The site on this Actinomycetes monooxygenase poses a mixed chemical problem. Its helices and adjoining loops place leucine, methionine and proline beside polar side chains, charged groups and exposed backbone, so a binder must cover nonpolar surface without leaving buried polar groups unpaired. The binder here is a nanobody (VHH). All structures are predicted, and all binding changes come from a computational assessment of them, not from measurement.

Target sequence: MWAVIGVWDIDADAIEPLRDQLTLMASSKIGLPGFVHGTWTRDGHMIQVYADEADARRYHQAMIDQGAVEPPGVRNVVWAVAEVGAESDASGWTDRAGQHHPPTTSPEPPG

Starting binder: EVQLVESGGGLVQAGGSLRLSCVASGITGNTGLTAWYRQPPGNERDWVATILGDLTDYADSVKGRFTVSRDNAKNTLYLQMNSLEPEDTATYYCWDERYLIWGQGTLVTVSS

Predicted starting complex, target first:
């Protein structure tokens, strides 16, 4: 899995208009090839995870290629692609190969 | 100044077709993520379709009936809507993620 990571520095008066758009950011991604999940913070930071490197880099590069005037009060600090090493959630954790491991209910005896 | 302007809405009978346009101005490229949303009367805004470069995807409720396309020479995104149903009645908006903007919307009314 591969992540696209965005971090922005956002002026206090620019945050509320951004919050109205977070749902649009989230909902617009669910059908993209290879999209696994994404998280957008109320401060406008995000991580999106894709199954394959090519899918992550396609989204990442498309936003660069569009060119940019940042919205007023919004400055990009990080725009990066990185390989996911591991993930977890309340149902268990997912290893580097994408295999899910549910929580263990009791430890096994030694040996 | 970056602007998106939707047009092409109107009254159509069920089973009919419409093509919506989203004209972008002040944008130097058109490779980022753009999406169509709709807001039915008295309801929240729902995702309809996404385009990212040449990749497209659609909400389940419109798959097979709606098609997005792009004319880069005109900086225009299209939504072709076929086999329209009364449930498709809504104000339709285009949204650009890179510039964090959307237009005024265009009303589509589908009568039974």
């Amino acid at each position: 899995m591969w992540a696209v990571i965005g971090v922005w520095d956002i002026d206090a008066d620019a945050i509320e208009p951004l919050r109205d758009q977070l749902t649009l950011m989230a909902s617009s991604k669910i059908g993209l090839p290879g999209f696994v999940h994404g998280t957008w913070t109320r401060d406008g930071h995000m991580i999106q995870v894709y199954a394959d490197e090519a899918d992550a880099r396609r989204y990442h590069q498309a936003m660069i290629d569009q060119g940019a005037v940042e919205p007023p009060g919004v400055r990009n600090v990080v725009w990066a692609v990185a390989e996911v090493g591991a993930e977890s959630d309340a149902s268990g954790w997912t290893d580097r190969a994408g295999q899910h491991h549910p929580p263990t209910t009791s430890p096994e005896p030694p040996g | 100044e970056v602007q998106l302007v939707e047009s092409g809405g109107g009254l159509v009978q069920a089973g009919g077709s419409l093509r919506l346009s989203c004209v972008a101005s002040g944008i130097t490229g058109n490779t980022g993520l753009t999406a169509w949303y709709r807001q039915p009367p008295g309801n929240e805004r729902d995702w309809v379709a996404t385009i990212l470069g040449d990749l497209t995807d659609y909400a389940d409720s419109v798959k097979g009936r709606f098609t997005v396309s792009r004319d880069n020479a005109k900086n225009t995104l299209y939504l072709q809507m076929n086999s329209l149903e009364p449930e498709d009645t809504a104000t339709y908006y285009c949204w650009d993620e890179r510039y964090l903007i959307w237009g005024q919307g265009t009303l589509v009314t589908v009568s039974s």

Numbering is sequential along each chain and follows no antibody scheme. Target residues are always labelled as such, and all others belong to the binder. Each design is made from, and compared with, the best so far, called the baseline.

Relative to the starting baseline, T28->D + D96->T makes the nanobody a better predicted binder. T28 in CDR1 and D96 in CDR3 only graze target Q66, and neither replacement holds a steady contact. Elsewhere, L52 in CDR2 trades target L32 for target M63 and Q66, and E97 in CDR3 loses a hydrogen bond to target Y59. The contacts do not readily explain the gain. Both substitutions are carried forward.

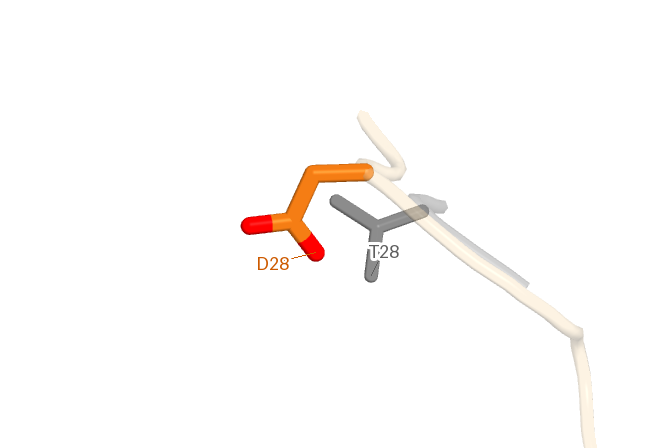
T28->D, with the old binder laid onto the new pose, the old side chain gray and the new one orange; target residues, blue in close-ups, are too distant to be drawn here. These views use one predicted model apiece and draw its polar contacts as dashes; the text counts only contacts that most of the models share.

Predicted affinity after G29->F + D57->N + T96->D is improved. In CDR2, D57 simply rests against target G31, whereas N57 also hydrogen-bonds to the backbone of target I30 and G31, plausibly because an amide can donate hydrogen bonds that a carboxylate cannot. The restored D96 and the backbones of F29 and D28 all bond to target Q66, and E97 regains target Y59. The three substitutions share the credit and enter the baseline.

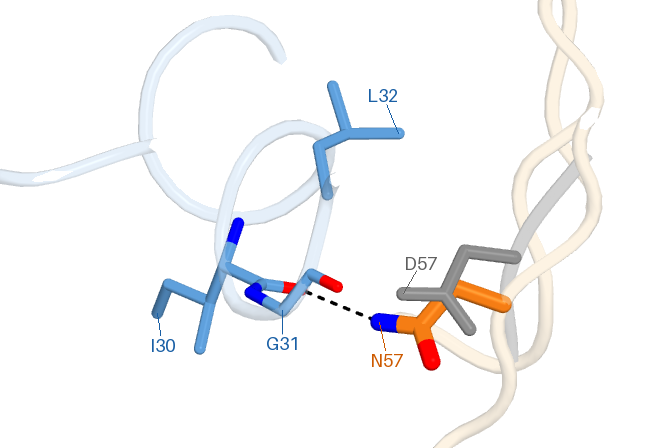
D57->N beside target I30, G31 and L32.

N30->D + L52->V + L100->V + I101->R leaves the modelled hold on the target looser. Position 30 in CDR1 loses its hydrogen bond to the backbone of target D65. V52 exchanges target A62 for target L32, and V100 in CDR3 no longer reaches target P71, while position 101 stays peripheral. Shortening two leucines may weaken the nonpolar fit, but their effect is not isolated. The baseline stands.

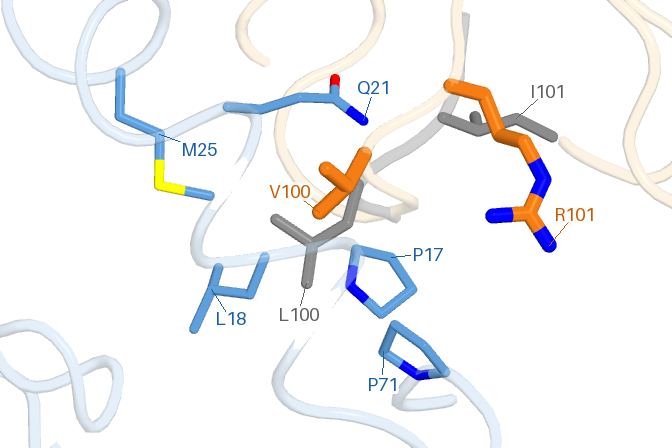
L100->V + I101->R with target P17, L18, Q21, M25 and P71.

Against the baseline, F29->Y + N30->D + G32->T + W95->S gives a far poorer predicted binder. W95 in CDR3 hydrogen-bonds to target Q21 and covers target L24 and M25, a dual role suited to an indole, whereas serine only brushes target Q21. In CDR1, T32 meets target A68, but positions 29 and 30 disengage, and the whole pose shifts. Loss of the indole is a likely contributor among the four changes, none of which is kept.

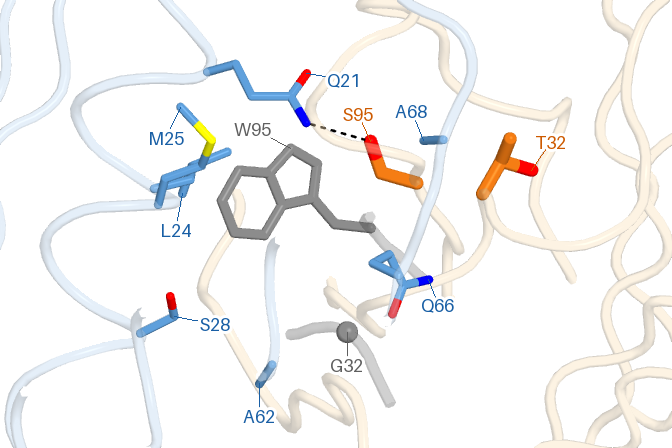
W95->S + G32->T with target Q21, L24, M25, Q66 and A68 among the residues drawn.

Computed affinity after N30->G + T31->R + R98->G + L100->F is reduced. In CDR3, glycine gives up the hydrogen bonds from R98 to the backbone of target G67 and V69. F100 lies against target M25, abandoning the leucine's contacts with target L18 and P71 and its backbone bond to target Q21. G30 detaches, R31 remains marginal, and framework Y37 loses target L24. The losses are too dispersed to assign to one substitution, and the design is dropped.

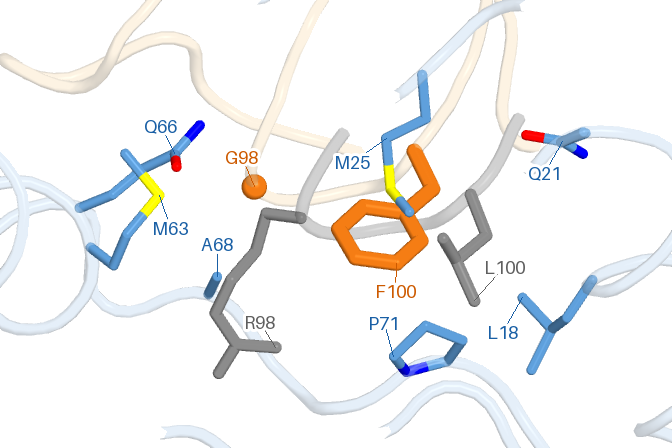
R98->G + L100->F amid target L18, Q21, M25, M63, Q66, A68 and P71.

E97->F leaves the predicted hold far looser. E97 forms a salt bridge with target K29 and a hydrogen bond with target Y59, while the variant cannot be placed reliably on the target at all. A phenyl ring can make neither bond, and its bulk probably adds to the cost of losing the charge. The baseline keeps E97.

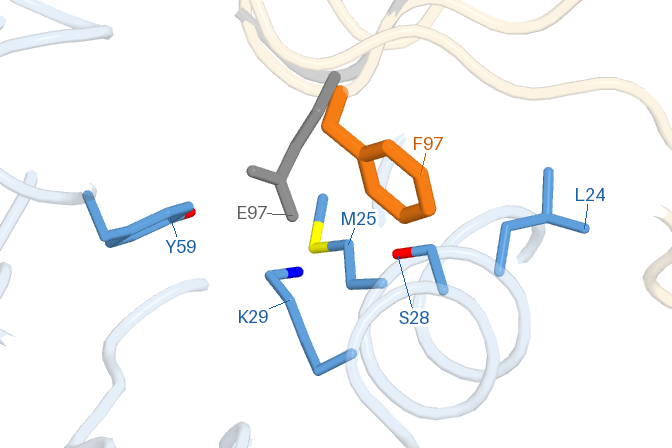
E97->F, with the variant laid onto the earlier design's pose, near target L24, M25, S28, K29 and Y59.

Compared with the baseline, F29->N makes the nanobody a poorer binder in the prediction. F29 bonds to target Q66 through its backbone, but N29 has no lasting contact, and the bonds from D28 and D96 to target Q66 and from E97 to target Y59 also disappear. Since asparagine offers the same backbone groups, the effect is presumably indirect, through the conformation of CDR1 in this baseline. The substitution is not kept.

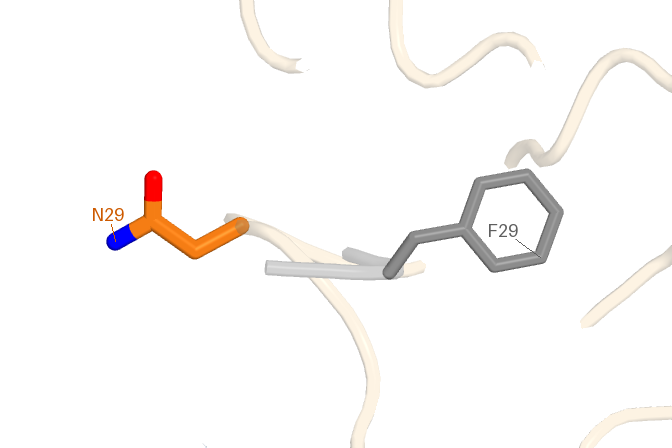
F29->N, with the old binder laid onto the new pose and no target residue near enough to be drawn.

Expected affinity after F29->V + N30->T + L33->I + L100->P is sharply reduced. In the baseline, F29 and N30 engage target Q66, L33 leans on target K29, and the L100 backbone bonds to target Q21. The variant yields no trustworthy binding geometry, so its contacts are unknown. Proline lacks an amide hydrogen and could disrupt that backbone bond, though three new beta-branched residues might also distort CDR1. The baseline is unchanged.

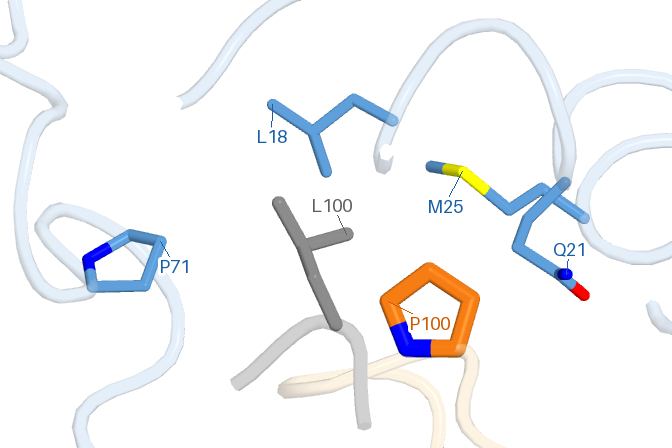
L100->P with target L18, Q21, M25 and P71.

N57->G leaves the computed hold on the target tighter. The asparagine's hydrogen bonds to target I30 and G31 vanish, and framework W47 now settles against those same residues. Around target Q66, G32 gains a backbone-to-backbone hydrogen bond as D28, N30 and D96 lose contacts. Removing the side chain may allow a closer fit of the tryptophan that is worth more than the polar bonds lost. G57 joins the baseline.

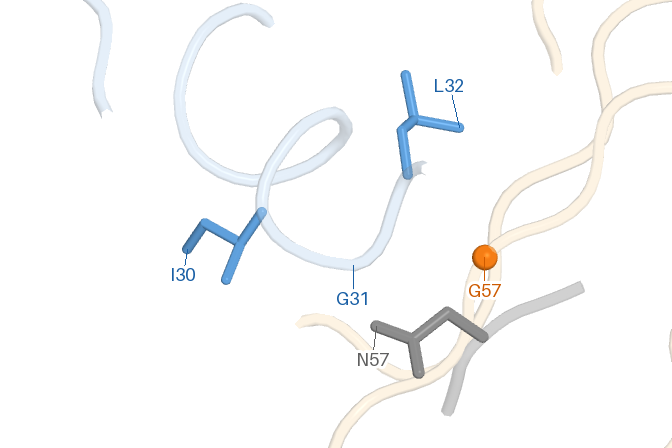
N57->G beside target I30, G31 and L32.

Relative to this baseline, F29->G + T31->R + R98->T + I101->H produces a better predicted binder. T98 keeps the arginine's contact with target P71 but not its hydrogen bond to target G67. Position 29 now has no steady contact with either side chain, and positions 31 and 101 remain at the fringe. N30 gains target G67, while G32 loses its bond to target Q66. These contacts offer no clear reason for the gain. All four substitutions are carried forward.

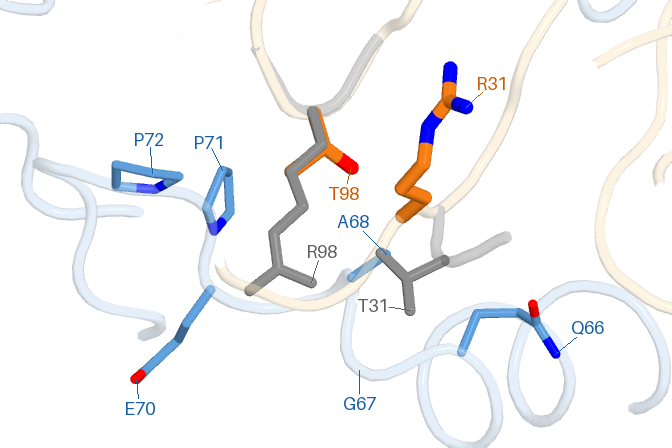
R98->T + T31->R with target Q66, G67, A68, E70, P71 and P72.

Modelled affinity after E97->A is reduced. The glutamate lies along target M25 and pairs with target K29, whereas alanine scarcely reaches the methionine and cannot form a salt bridge. Neighbouring T98 and Y99 also lose target P71 and P72, respectively. Because alanine adds no bulk, the result suggests that the glutamate's charge and reach are useful in themselves. E97 stays.

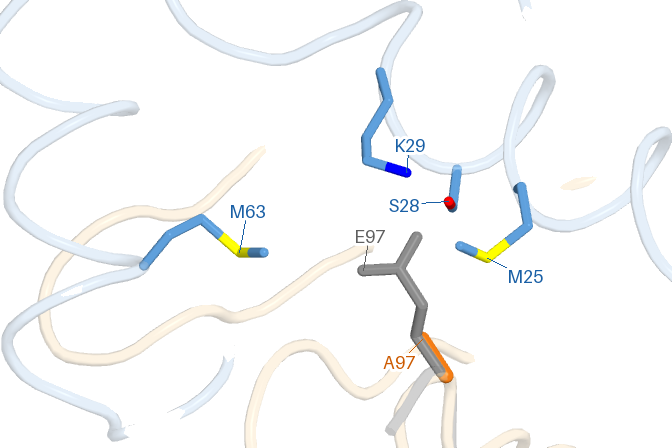
E97->A with target M25, S28, K29 and M63.

G32->E + L33->I + L55->I leaves the predicted grip much looser. E32 hydrogen-bonds to target Q66 through both side chain and backbone, but I33 loses the leucine's contact with target K29. In CDR2, I55 still meets target P33, R58 and Y59. Further off, Y37 loses its bond to the backbone of target S28, and W95 parts from target L24. The new CDR1 bonds may come at the expense of the fit elsewhere, and the design is set aside.

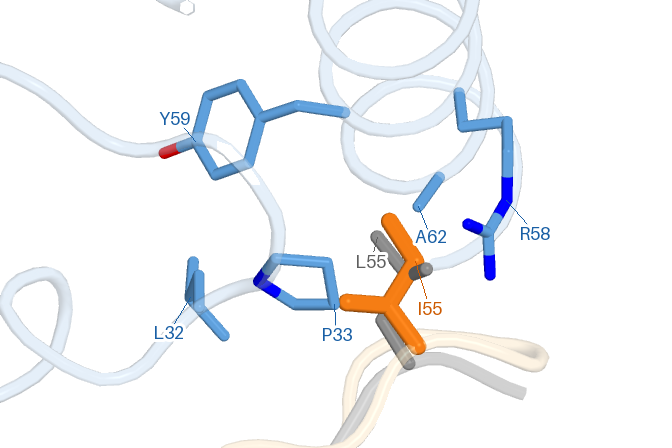
L55->I with target L32, P33, R58, Y59 and A62.

Against the baseline, L52->Y makes the nanobody a far poorer modelled binder. L52 nestles among target Y59, A62, M63 and Q66. Tyrosine keeps most of these, reaches target L32 and hydrogen-bonds to target K29, but L33 loses that lysine and E97 loses target M25. The larger, more polar ring probably crowds its neighbours, showing how one residue can gain contacts while the interface suffers. L52 is retained.

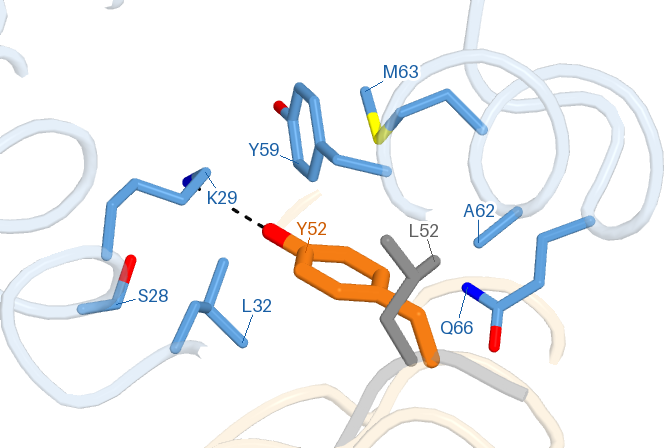
L52->Y amid target S28, K29, L32, Y59, A62, M63 and Q66.

Predicted affinity after G53->P + T56->G + T98->F is lower. In CDR2, P53 comes against target Q66 and position 56 stays marginal. F98 extends beyond target P71 to target A68 and P72. Meanwhile L52 loses target Q66 and Y99 loses target P72, so the new side chains may largely displace existing contacts. Altered CDR2 flexibility could also contribute. None of the three is adopted.

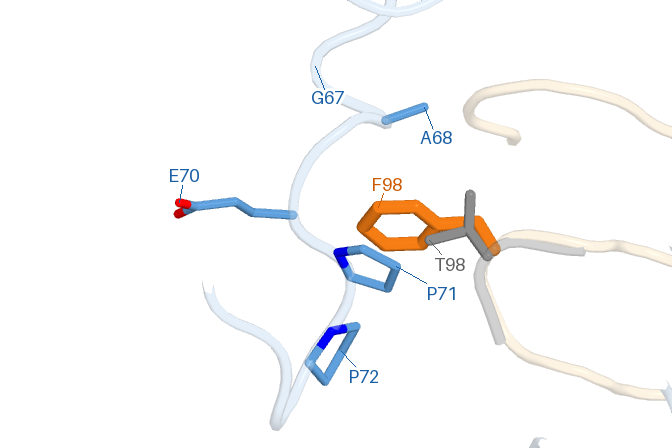
T98->F with target G67, A68, E70, P71 and P72.

L55->I alone leaves the expected hold about as it was. Isoleucine preserves the contacts with target P33 and R58 but lets go of target Y59, while T50 in CDR2 picks up target L32. Either aliphatic shape appears acceptable here, which points to G32->E, L33->I or the combination as the source of the earlier large loss. The baseline keeps L55.

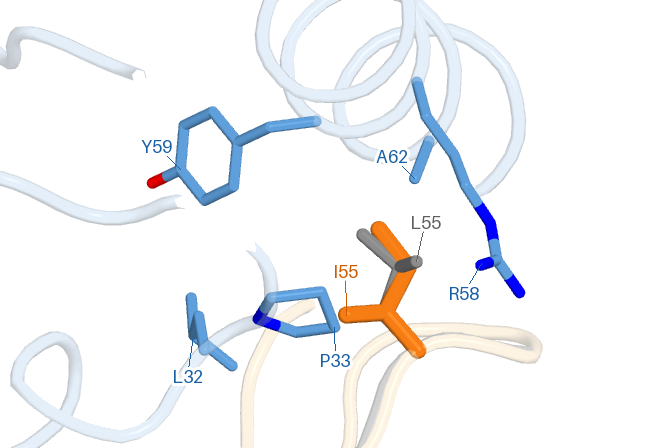
L55->I beside target L32, P33, R58, Y59 and A62.

Relative to the baseline, L55->W + E97->L gives a much poorer predicted binder. W55 retains the leucine's partners and adds target L32, Y50 and D55. L97 touches target M25, M63 and A68 but forfeits the salt bridge to target K29, and W95 and L100 lose packing against target L24 and Q21, respectively. Loss of the charge pair fits the other results at position 97, although the bulk of W55 may share responsibility. Neither substitution is kept.

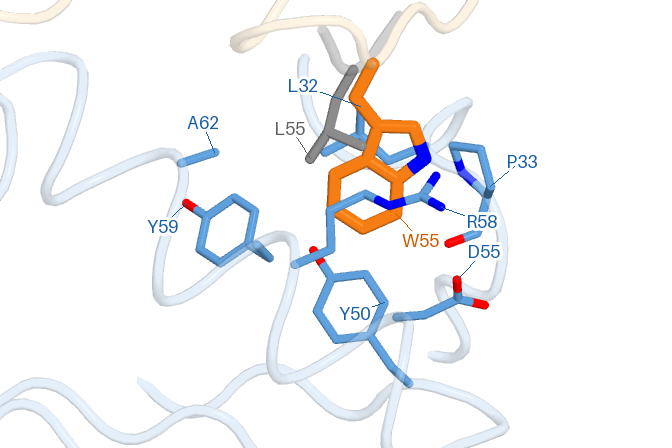
L55->W with target L32, P33, Y50, D55, R58, Y59 and A62.

The best design overall is the baseline established by F29->G + T31->R + R98->T + I101->H. Its net difference from the start is T28->D + T31->R + D57->G + R98->T + I101->H. It is predicted to bind far better than the starting nanobody, and its interface is modelled with confidence.

Final binder: EVQLVESGGGLVQAGGSLRLSCVASGIDGNRGLTAWYRQPPGNERDWVATILGDLTGYADSVKGRFTVSRDNAKNTLYLQMNSLEPEDTATYYCWDETYLHWGQGTLVTVSS

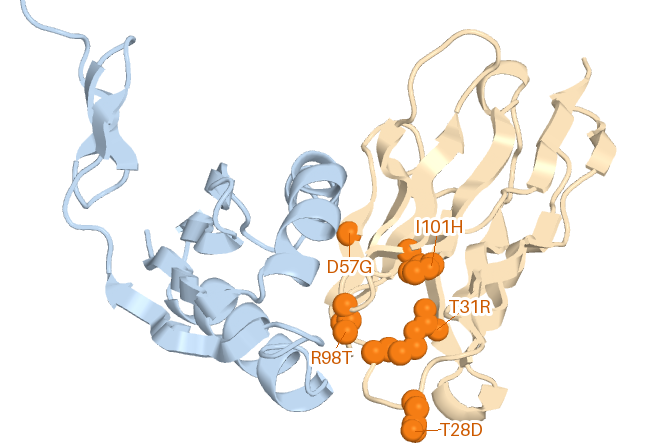
The whole final complex, with the target pale blue, the binder pale orange and the side chains that differ from the start as orange spheres.

The predictions favor a charge pair flanked by well-fitted nonpolar side chains. The clearest preferences, each isolated by a single substitution, are glutamate at 97 facing target K29, leucine over tyrosine at 52, and glycine over asparagine at 57. Position 55 accepts leucine or isoleucine against target P33 and R58. Combined substitutions give less direct support for L33 against target K29, W95 across target Q21, L24 and M25, and L100 against target P17, L18 and Q21. The framework aromatics Y37, W47 and W102, together with T50, engage the stretch from target L24 to G31, and R70 bonds to target Q66, but these positions are untested.

The predictions disfavor removing the charge at 97, placing an aromatic ring at 52 and, more tentatively, shrinking W95 or replacing L33 or L100. They also argue against adding bulk or hydrogen bonds at one position when neighbouring residues lose their contacts as a result.